A tryptophan flanked by glycines marks this site on a bacterial DUF5640 domain-containing protein. Its loop carries aspartates and adjoins tyrosine-rich strands. The binder is an antibody Fv. All structures and binding effects here are inferred by computation, not observed.

Target: MKKTLLISMLIAMMSITLTSCDPDDDYYYYDAPFLGSWMSDDHSSSFTFYANGTGVYTDFYTNSSTSITWEADDYNLWIYPNDGWGDTWSYQWDVYGNTLELFDLDYGGYIYYYAY

Starting binder: VH: EVQLVESGGGLVQPGGSLRLSCAASGFPFKHYSMNWVRQAPGKGLEWVGEIWVKPQSYTTHYAESVKGRFTISRDDSKNSLYLQMNSLKTEDTAVYYCARLPERSGLKTPHKAKPEPWGQGTTVTVSS VL: DIVMTQTPLSLSVTPGQPASISCKSSQSLVDSDGYTYLNWVLQKPGQSPQRLIYEASNRVSGVPDRFSGSGSGTDFTLKISRVEAEDVGVYYCMQRLSGGTFGQGTKLEIK

Structure prediction before any mutation:
Amino acid sequence: MKKTLLISMLIAMMSITLTSCDPDDDYYYYDAPFLGSWMSDDHSSSFTFYANGTGVYTDFYTNSSTSITWEADDYNLWIYPNDGWGDTWSYQWDVYGNTLELFDLDYGGYIYYYAY
Amino acid sequence: EVQLVESGGGLVQPGGSLRLSCAASGFPFKHYSMNWVRQAPGKGLEWVGEIWVKPQSYTTHYAESVKGRFTISRDDSKNSLYLQMNSLKTEDTAVYYCARLPERSGLKTPHKAKPEPWGQGTTVTVSS
Amino acid sequence: DIVMTQTPLSLSVTPGQPASISCKSSQSLVDSDGYTYLNWVLQKPGQSPQRLIYEASNRVSGVPDRFSGSGSGTDFTLKISRVEAEDVGVYYCMQRLSGGTFGQGTKLEIK
Repeated sequence: MKKTLLISMLIAMMSITLTSCDPDDDYYYYDAPFLGSWMSDDHSSSFTFYANGTGVYTDFYTNSSTSITWEADDYNLWIYPNDGWGDTWSYQWDVYGNTLELFDLDYGGYIYYYAY
Repeated sequence: EVQLVESGGGLVQPGGSLRLSCAASGFPFKHYSMNWVRQAPGKGLEWVGEIWVKPQSYTTHYAESVKGRFTISRDDSKNSLYLQMNSLKTEDTAVYYCARLPERSGLKTPHKAKPEPWGQGTTVTVSS
Repeated sequence: DIVMTQTPLSLSVTPGQPASISCKSSQSLVDSDGYTYLNWVLQKPGQSPQRLIYEASNRVSGVPDRFSGSGSGTDFTLKISRVEAEDVGVYYCMQRLSGGTFGQGTKLEIK
């Protein structure tokens, strides 16, 4: 069931308290295969994805970390860095073995991360 | 196909109000921050403001020239972006575009830049 | 708001000759993460803006190497080493440190 996801438990919890039947409630992520910590092949960056729809991105060139929030469905991963700019990093994701494969939906190309 | 279509422009007197709409299609609108940009006659582009996504609490930011007078909102269920303009001034006369603006690159990848989607614009004229 | 000031506002260039566009910001565009939030974009006639340079000096993939960006802090320059007919349009610097603002634009024409 690696592709069946609910996205952002925080949003789903708020939707439940508001009693709204929103089509976006079919996102699913708390047992998503990409949860946990991932290091890029060249050790330039890392991601950590938490089950609550939050995470951390680290850039080792600048030795800086940025909190992120994220949403995903069976194929897509949208990452929202908390950097004051409102960016969305949009990917198709796949997890196989200890590899996280990201295809950049906006700019194209693959980026590979490995579990650590 | 990605499309952004603005509507609601027109002629309005100073001090008046106007509401612009932008209908989006062909991309997952609810996952992207959206912007209003304007271009006064014979002038360059001027950023008006932005609205972020629901996971970021629909946070908004505005250019100083419009702060307190303009309000950006979105309805993700309708793939629609809105600009409520109040207390209009003659210097607000412009073509108004909705757009996704260039993002900061968070991951360095060797990819071609893609054009960010923009609408065709809707004209607002503020004059007596 | 961060003010972006471009010079010149219009530039007429013989094909094959260089062009240079200056952009100044009212405050430093370098953030605490060490990145410079300055973009150069080109709006060709009848088209949406396309990004040429990000982080002041990095070419976006597919942008010809005759385009180069330089500068840091508050002073930035876009250079075209050999202008070609396809380079016509309006060039904007744009900051993305806080919200967004464009320079006034520089219209590049071939003479």

Numbering is sequential along each chain. Binder residues carry VH or VL, and the rest, like that tryptophan, Trp85, are the target's. Each candidate modifies the reference, the best design so far.

## Candidate 1

VH Leu107→Phe replaces a CDR-H3 leucine lying against Phe47, Tyr57, Tyr91 and Ile111, while VL Tyr35→Thr replaces a hydrogen-bond partner of Asp59. Compared with the reference, predicted affinity is about unchanged. The phenylalanine trades Phe47 for Trp89 and the threonine makes no lasting contact. Neither is kept.

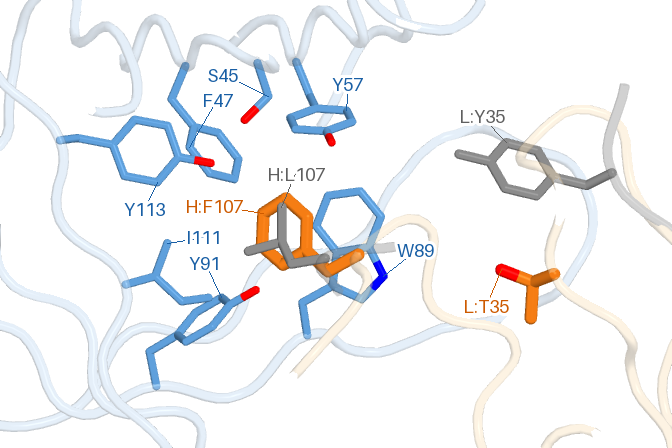
VH Leu107→Phe and VL Tyr35→Thr, old side chains gray and new orange, with target Phe47, Tyr57 and Trp89 in blue. These views use one predicted model apiece and draw its polar contacts as dashes; the text goes by what most predictions agree on, which may be fewer bonds.

## Candidate 2

VH Arg104→Lys alters a salt bridge to Asp83, and VH Gly106→Asn a residue whose backbone bonds to Tyr57. The pair is predicted to bind about as well as the reference, which stays. Lysine keeps the bridge but leaves Trp85 and Asp87; asparagine's contacts with Trp89 and Tyr91 may compensate.

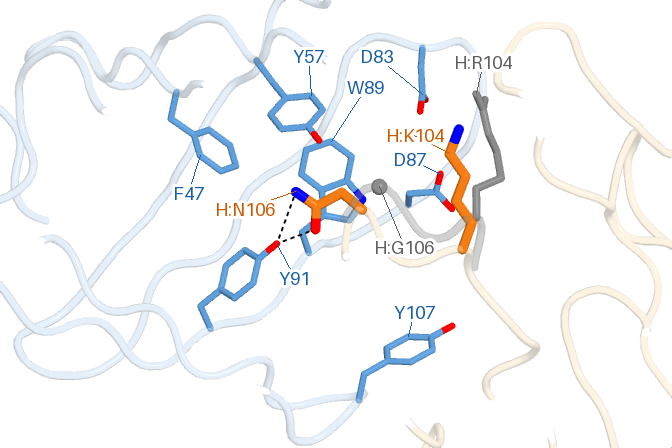
VH Arg104→Lys and VH Gly106→Asn with Asp83, Trp89 and Tyr91.

## Candidate 3

VH Gln56→Ile, VH Gly106→Met and VH His111→Phe change residues touching Tyr80, Tyr57 and Tyr107–Gly109, respectively. In the model, they appear to improve binding, and all carry forward. Phenylalanine rests on Tyr107 and Gly109, while the other two make little contact. Its nonpolar ring may suit that patch, though no swap is isolated.

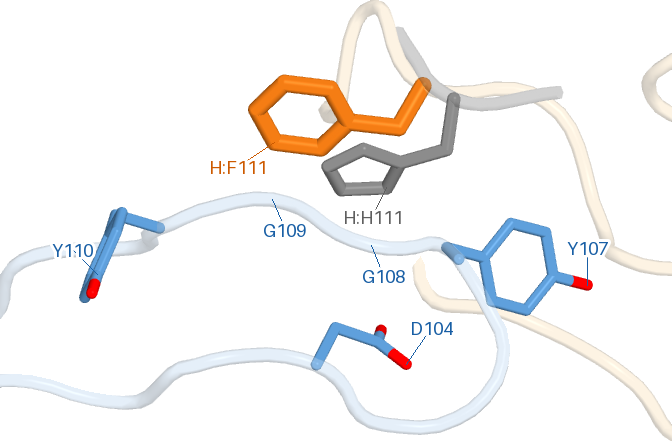
VH His111→Phe with Tyr107, Gly108 and Gly109.

## Candidate 4

VH Pro28→Arg, VH Lys114→Glu and VL Leu97→Tyr replace residues against Trp78, Asp106 and Trp85, respectively. Applied to the reference, they strongly disfavor predicted binding. Arginine gains a salt bridge to Asp73, but glutamate only grazes Asp106, which also loses its hydrogen bond from VH Tyr32. Repulsion between the acids is plausible.

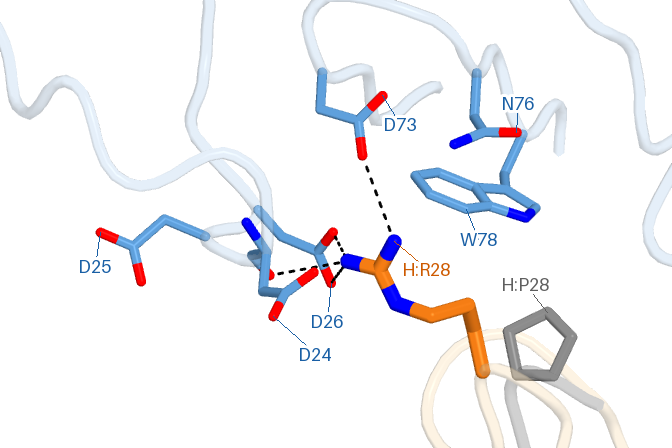
VH Pro28→Arg with Asp73 and Trp78.

## Candidate 5

VL Tyr35→His and VL Arg96→Ser change residues that only brush Asp59 and Trp85. Per the model, they probably lower affinity sharply. No reliable binding arrangement emerges, which such slight contacts do not explain.

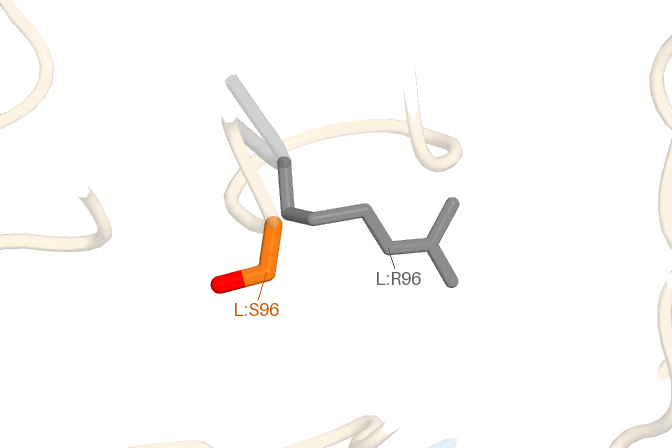
VL Arg96→Ser overlaid on the reference pose, with no target residue near enough to draw.

## Candidate 6

VH Tyr32→Asp replaces a CDR-H1 tyrosine hydrogen-bonded to Ser90 and Asp106, and VL Arg96→Gly an arginine grazing Trp85. Compared with the reference, the binder shows a large predicted loss of affinity and cannot be placed reliably. Both the missing ring and an acid facing Asp106 could contribute.

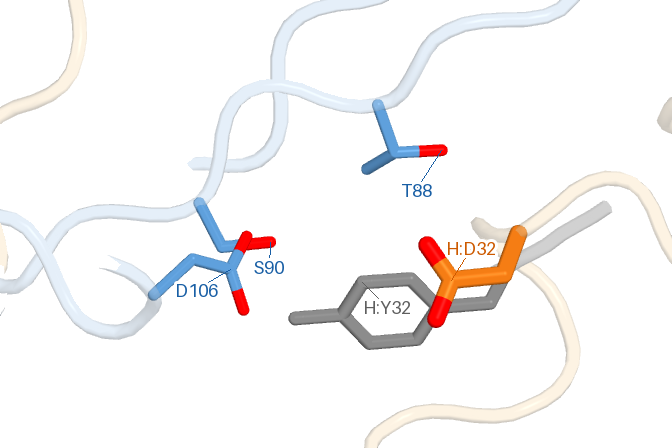
VH Tyr32→Asp overlaid on the reference pose, with Thr88, Ser90 and Asp106.

## Candidate 7

VH Ser105→Glu changes a serine skimming Tyr107, and VL Tyr37→Met a CDR-L1 ring against Trp85. Versus the reference, the pair is expected to bind far worse. Its placement is uncertain, but added negative charge near an acidic loop or lost aromatic packing may be responsible.

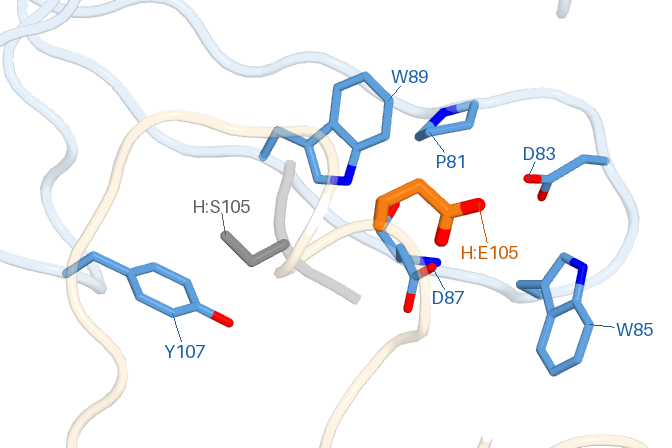
VH Ser105→Glu overlaid on the reference pose, with Asp83, Asp87 and Tyr107.

## Candidate 8

VH Arg100→Asn replaces the salt-bridge partner of Asp106, while VH Ser105→Val and VL Arg96→Lys alter faint contacts with Tyr107 and Trp85. In the model, the binder appears far worse at binding, with no dependable pose. Losing the charge pair is one possible cause.

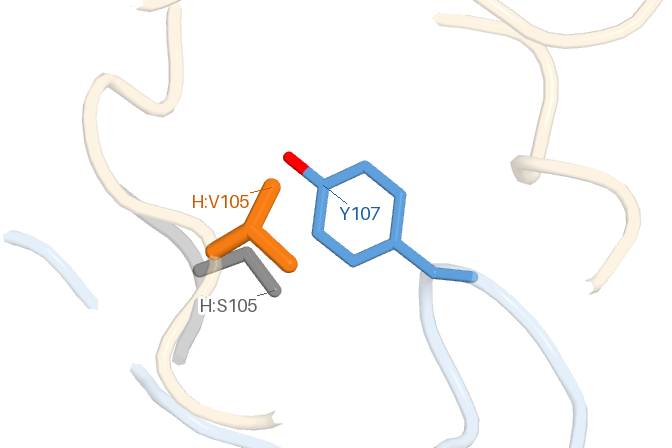
VH Ser105→Val with Tyr107.

## Candidate 9

VH Trp52→Arg replaces a CDR-H2 ring spanning Gly84, Trp85 and Gly86, and VL Leu97→Tyr another neighbor of Trp85. Applied to the reference, they disfavor predicted binding. Arginine retains only Gly86, and tyrosine hardly reaches Trp85. A broad ring probably covers this glycine-rich loop better.

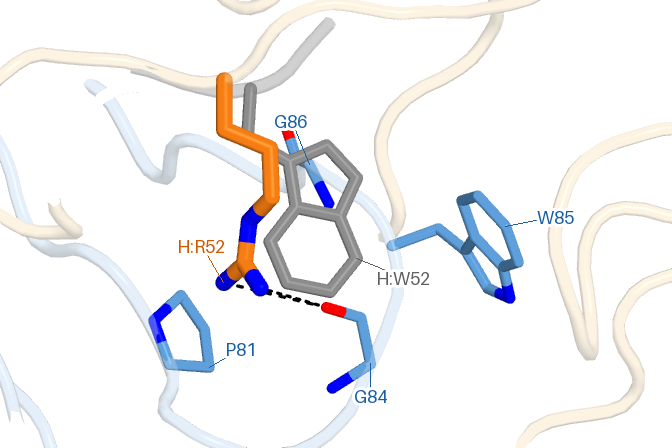
VH Trp52→Arg with Gly84, Trp85 and Gly86.

## Candidate 10

VH Tyr32→Asp again replaces the partner of Ser90 and Asp106, now alongside VH Pro55→Val, where proline meets Glu71 and Tyr80. Per the model, affinity probably falls steeply, and the complex is poorly defined. The parallel with candidate 6 points toward the aspartate, though it is never tested alone.

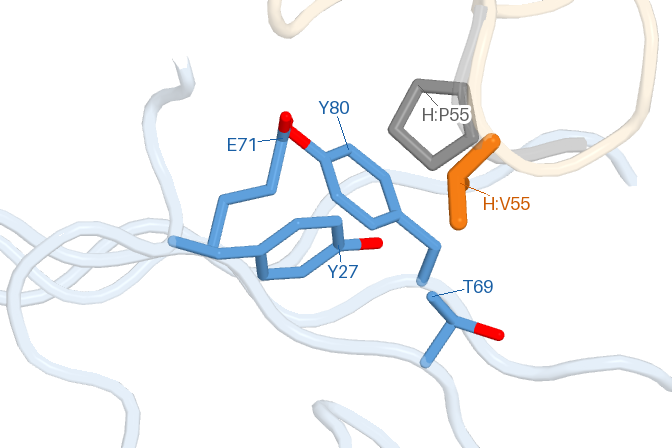
VH Pro55→Val overlaid on the reference pose, with Glu71 and Tyr80.

## Candidate 11

VH Ile56→Gln changes a residue grazing Tyr80, and VH Arg104→Lys one engaging Asp83, Trp85 and Asp87. Compared with the reference, the binder shows a loss of computed affinity. Glutamine settles against Tyr80 and Gly86, but lysine misses the Asp83 salt bridge. It kept that bridge in candidate 2, so any cost may depend on its surroundings.

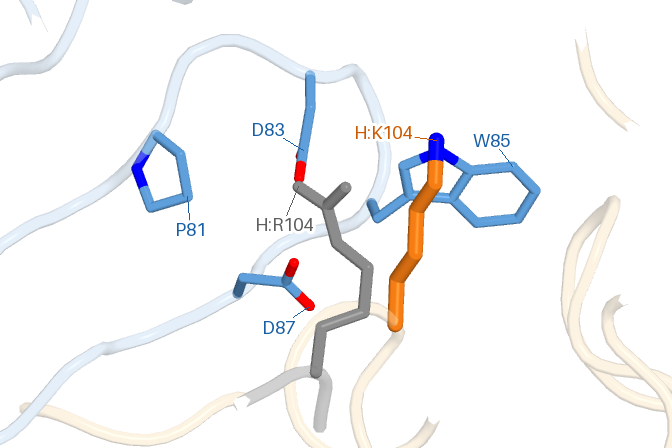
VH Arg104→Lys with Asp83, Trp85 and Asp87.

## Candidate 12

VH Lys108→Phe replaces a lysine salt-bridged to Asp59, and VL Tyr35→Trp a tyrosine brushing the same acid. Versus the reference, the pair is predicted to bind far worse, without a trustworthy pose. Lost charge pairing or crowding by the larger rings could explain it.

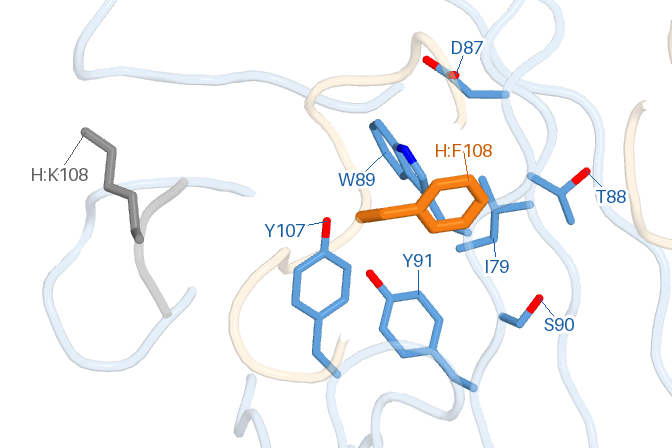
VH Lys108→Phe overlaid on the reference pose, with Trp89, Tyr91 and Tyr107.

## Candidate 13

VH Ile56→Gln, at the edge of Tyr80, joins VL Leu97→Tyr, where the CDR-L3 leucine lies against Trp85. In the model, they appear to leave the binder better at binding, and both enter the reference. Each touches the target only lightly, so direct contacts explain little. Elsewhere, VH Lys30 gains a hydrogen bond to Tyr27, and VH Met106 reaches Thr66 and Trp89.

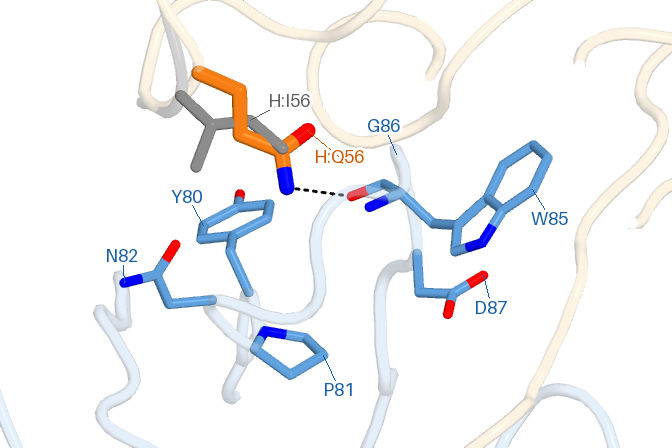
VH Ile56→Gln with Tyr80, Pro81 and Gly86.

## Candidate 14

VH Glu103→Arg replaces an acid skirting Asp87, and VH Met106→Gly a side chain against Thr66, Asp83 and Trp89. Applied to the reference, they favor predicted binding, and both are kept. Arginine lies on Trp85 and bonds to Asp87 through its backbone, while VH Leu107 regains Phe47. Positive charge probably suits this acidic loop, and glycine may let CDR-H3 settle.

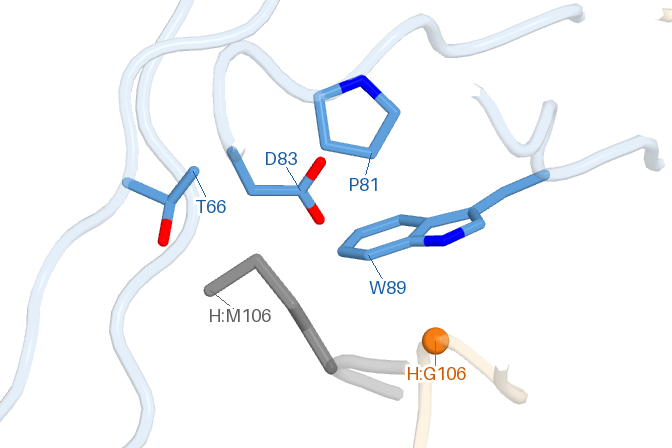
VH Met106→Gly with Thr66, Asp83 and Trp89.

## Candidate 15

VH Arg104→Glu changes a partner of Trp85 and Asp87, and VH Lys108→Phe a lysine now grazing Tyr61. Per the model, they probably lower affinity greatly. Phenylalanine meets Ser44 and Tyr61, and glutamate bonds to Tyr107 but leaves Trp85. Repulsion from Asp83 and Asp87 may outweigh the added contacts.

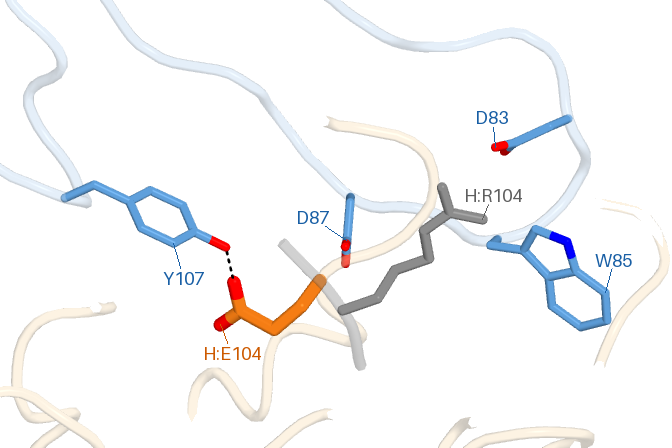
VH Arg104→Glu with Asp83, Trp85, Asp87 and Tyr107.

## Candidate 16

VH Lys108→Arg enlarges the residue near Tyr61, and VH Phe111→Trp the ring on Tyr107 and Gly109. Compared with the reference, the binder loses predicted affinity. Arginine pairs with Asp59 and tryptophan keeps the ring's contacts, but VH Arg103 exchanges Trp85 and Asp87 for Trp89 and Asp104. That rearrangement may be costly.

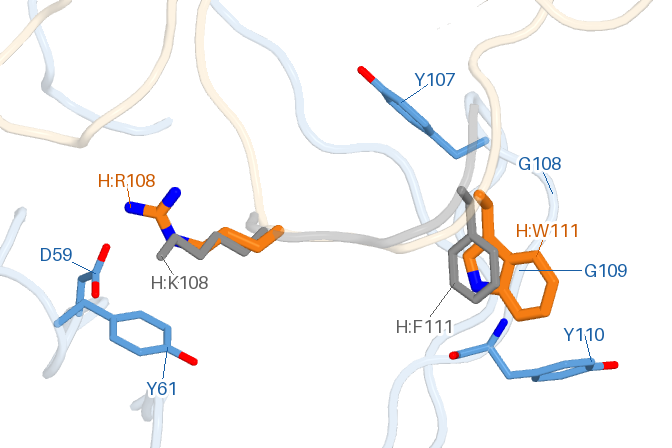
VH Phe111→Trp and VH Lys108→Arg with Asp59, Tyr61 and Tyr107.

## Candidate 17

VH Arg103→Tyr, VH Ser105→Gly and VH Leu107→Phe change residues on Trp85, Tyr107 and the aromatic cluster around Phe47, respectively. Versus the reference, they are expected to bind worse. Tyrosine holds Trp85 and glycine skims Tyr107, but phenylalanine has no stable contact. It fitted in candidate 1, so the accompanying swaps may reshape the loop.

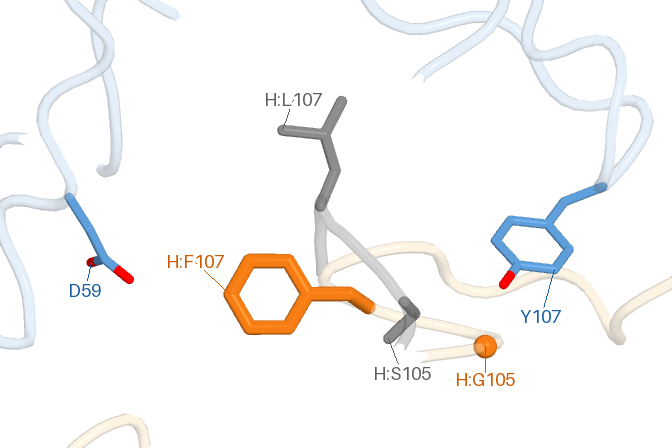
VH Leu107→Phe and VH Ser105→Gly with Asp59 and Tyr107, the reference overlaid on the new pose.

## What the predictions favor

Candidate 14 is the best overall, with far better predicted binding than the start. Its net swaps are VH Glu103→Arg, VH His111→Phe and VL Leu97→Tyr.

Final binder: VH: EVQLVESGGGLVQPGGSLRLSCAASGFPFKHYSMNWVRQAPGKGLEWVGEIWVKPQSYTTHYAESVKGRFTISRDDSKNSLYLQMNSLKTEDTAVYYCARLPRRSGLKTPFKAKPEPWGQGTTVTVSS VL: DIVMTQTPLSLSVTPGQPASISCKSSQSLVDSDGYTYLNWVLQKPGQSPQRLIYEASNRVSGVPDRFSGSGSGTDFTLKISRVEAEDVGVYYCMQRYSGGTFGQGTKLEIK

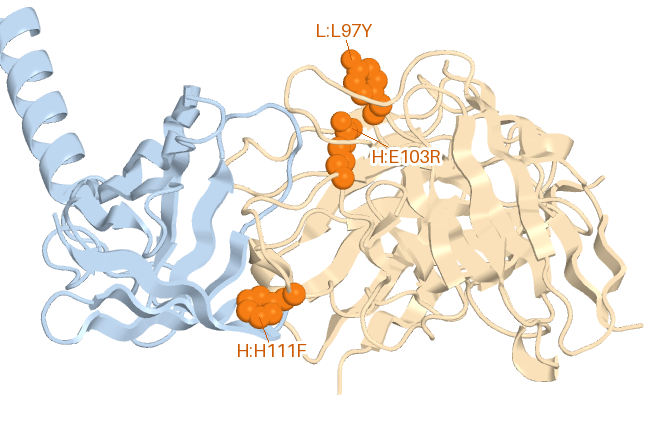
The final complex, target pale blue and binder pale orange, with side chains that differ from the start as orange spheres.

The predictions favor surrounding Trp85 with aromatic rings (VH Trp52, VL Tyr37 and VL Tyr97) and with arginines at VH 103 and 104, which complement its acidic loop. At Asp106, they favor a hydrogen-bonding VH Tyr32 beside the basic VH Arg100 and VH Lys114. Nonpolar side chains suit the aromatic patches, with VH Leu107 on Phe47, Tyr57, Trp89 and Tyr91, and VH Phe111 on Tyr107.

They argue against acids at VH 32, 104, 105 and 114, phenylalanine at VH 108, and replacing VL Arg96, despite its slight contact. Because every candidate combines swaps, each single-position preference remains an inference.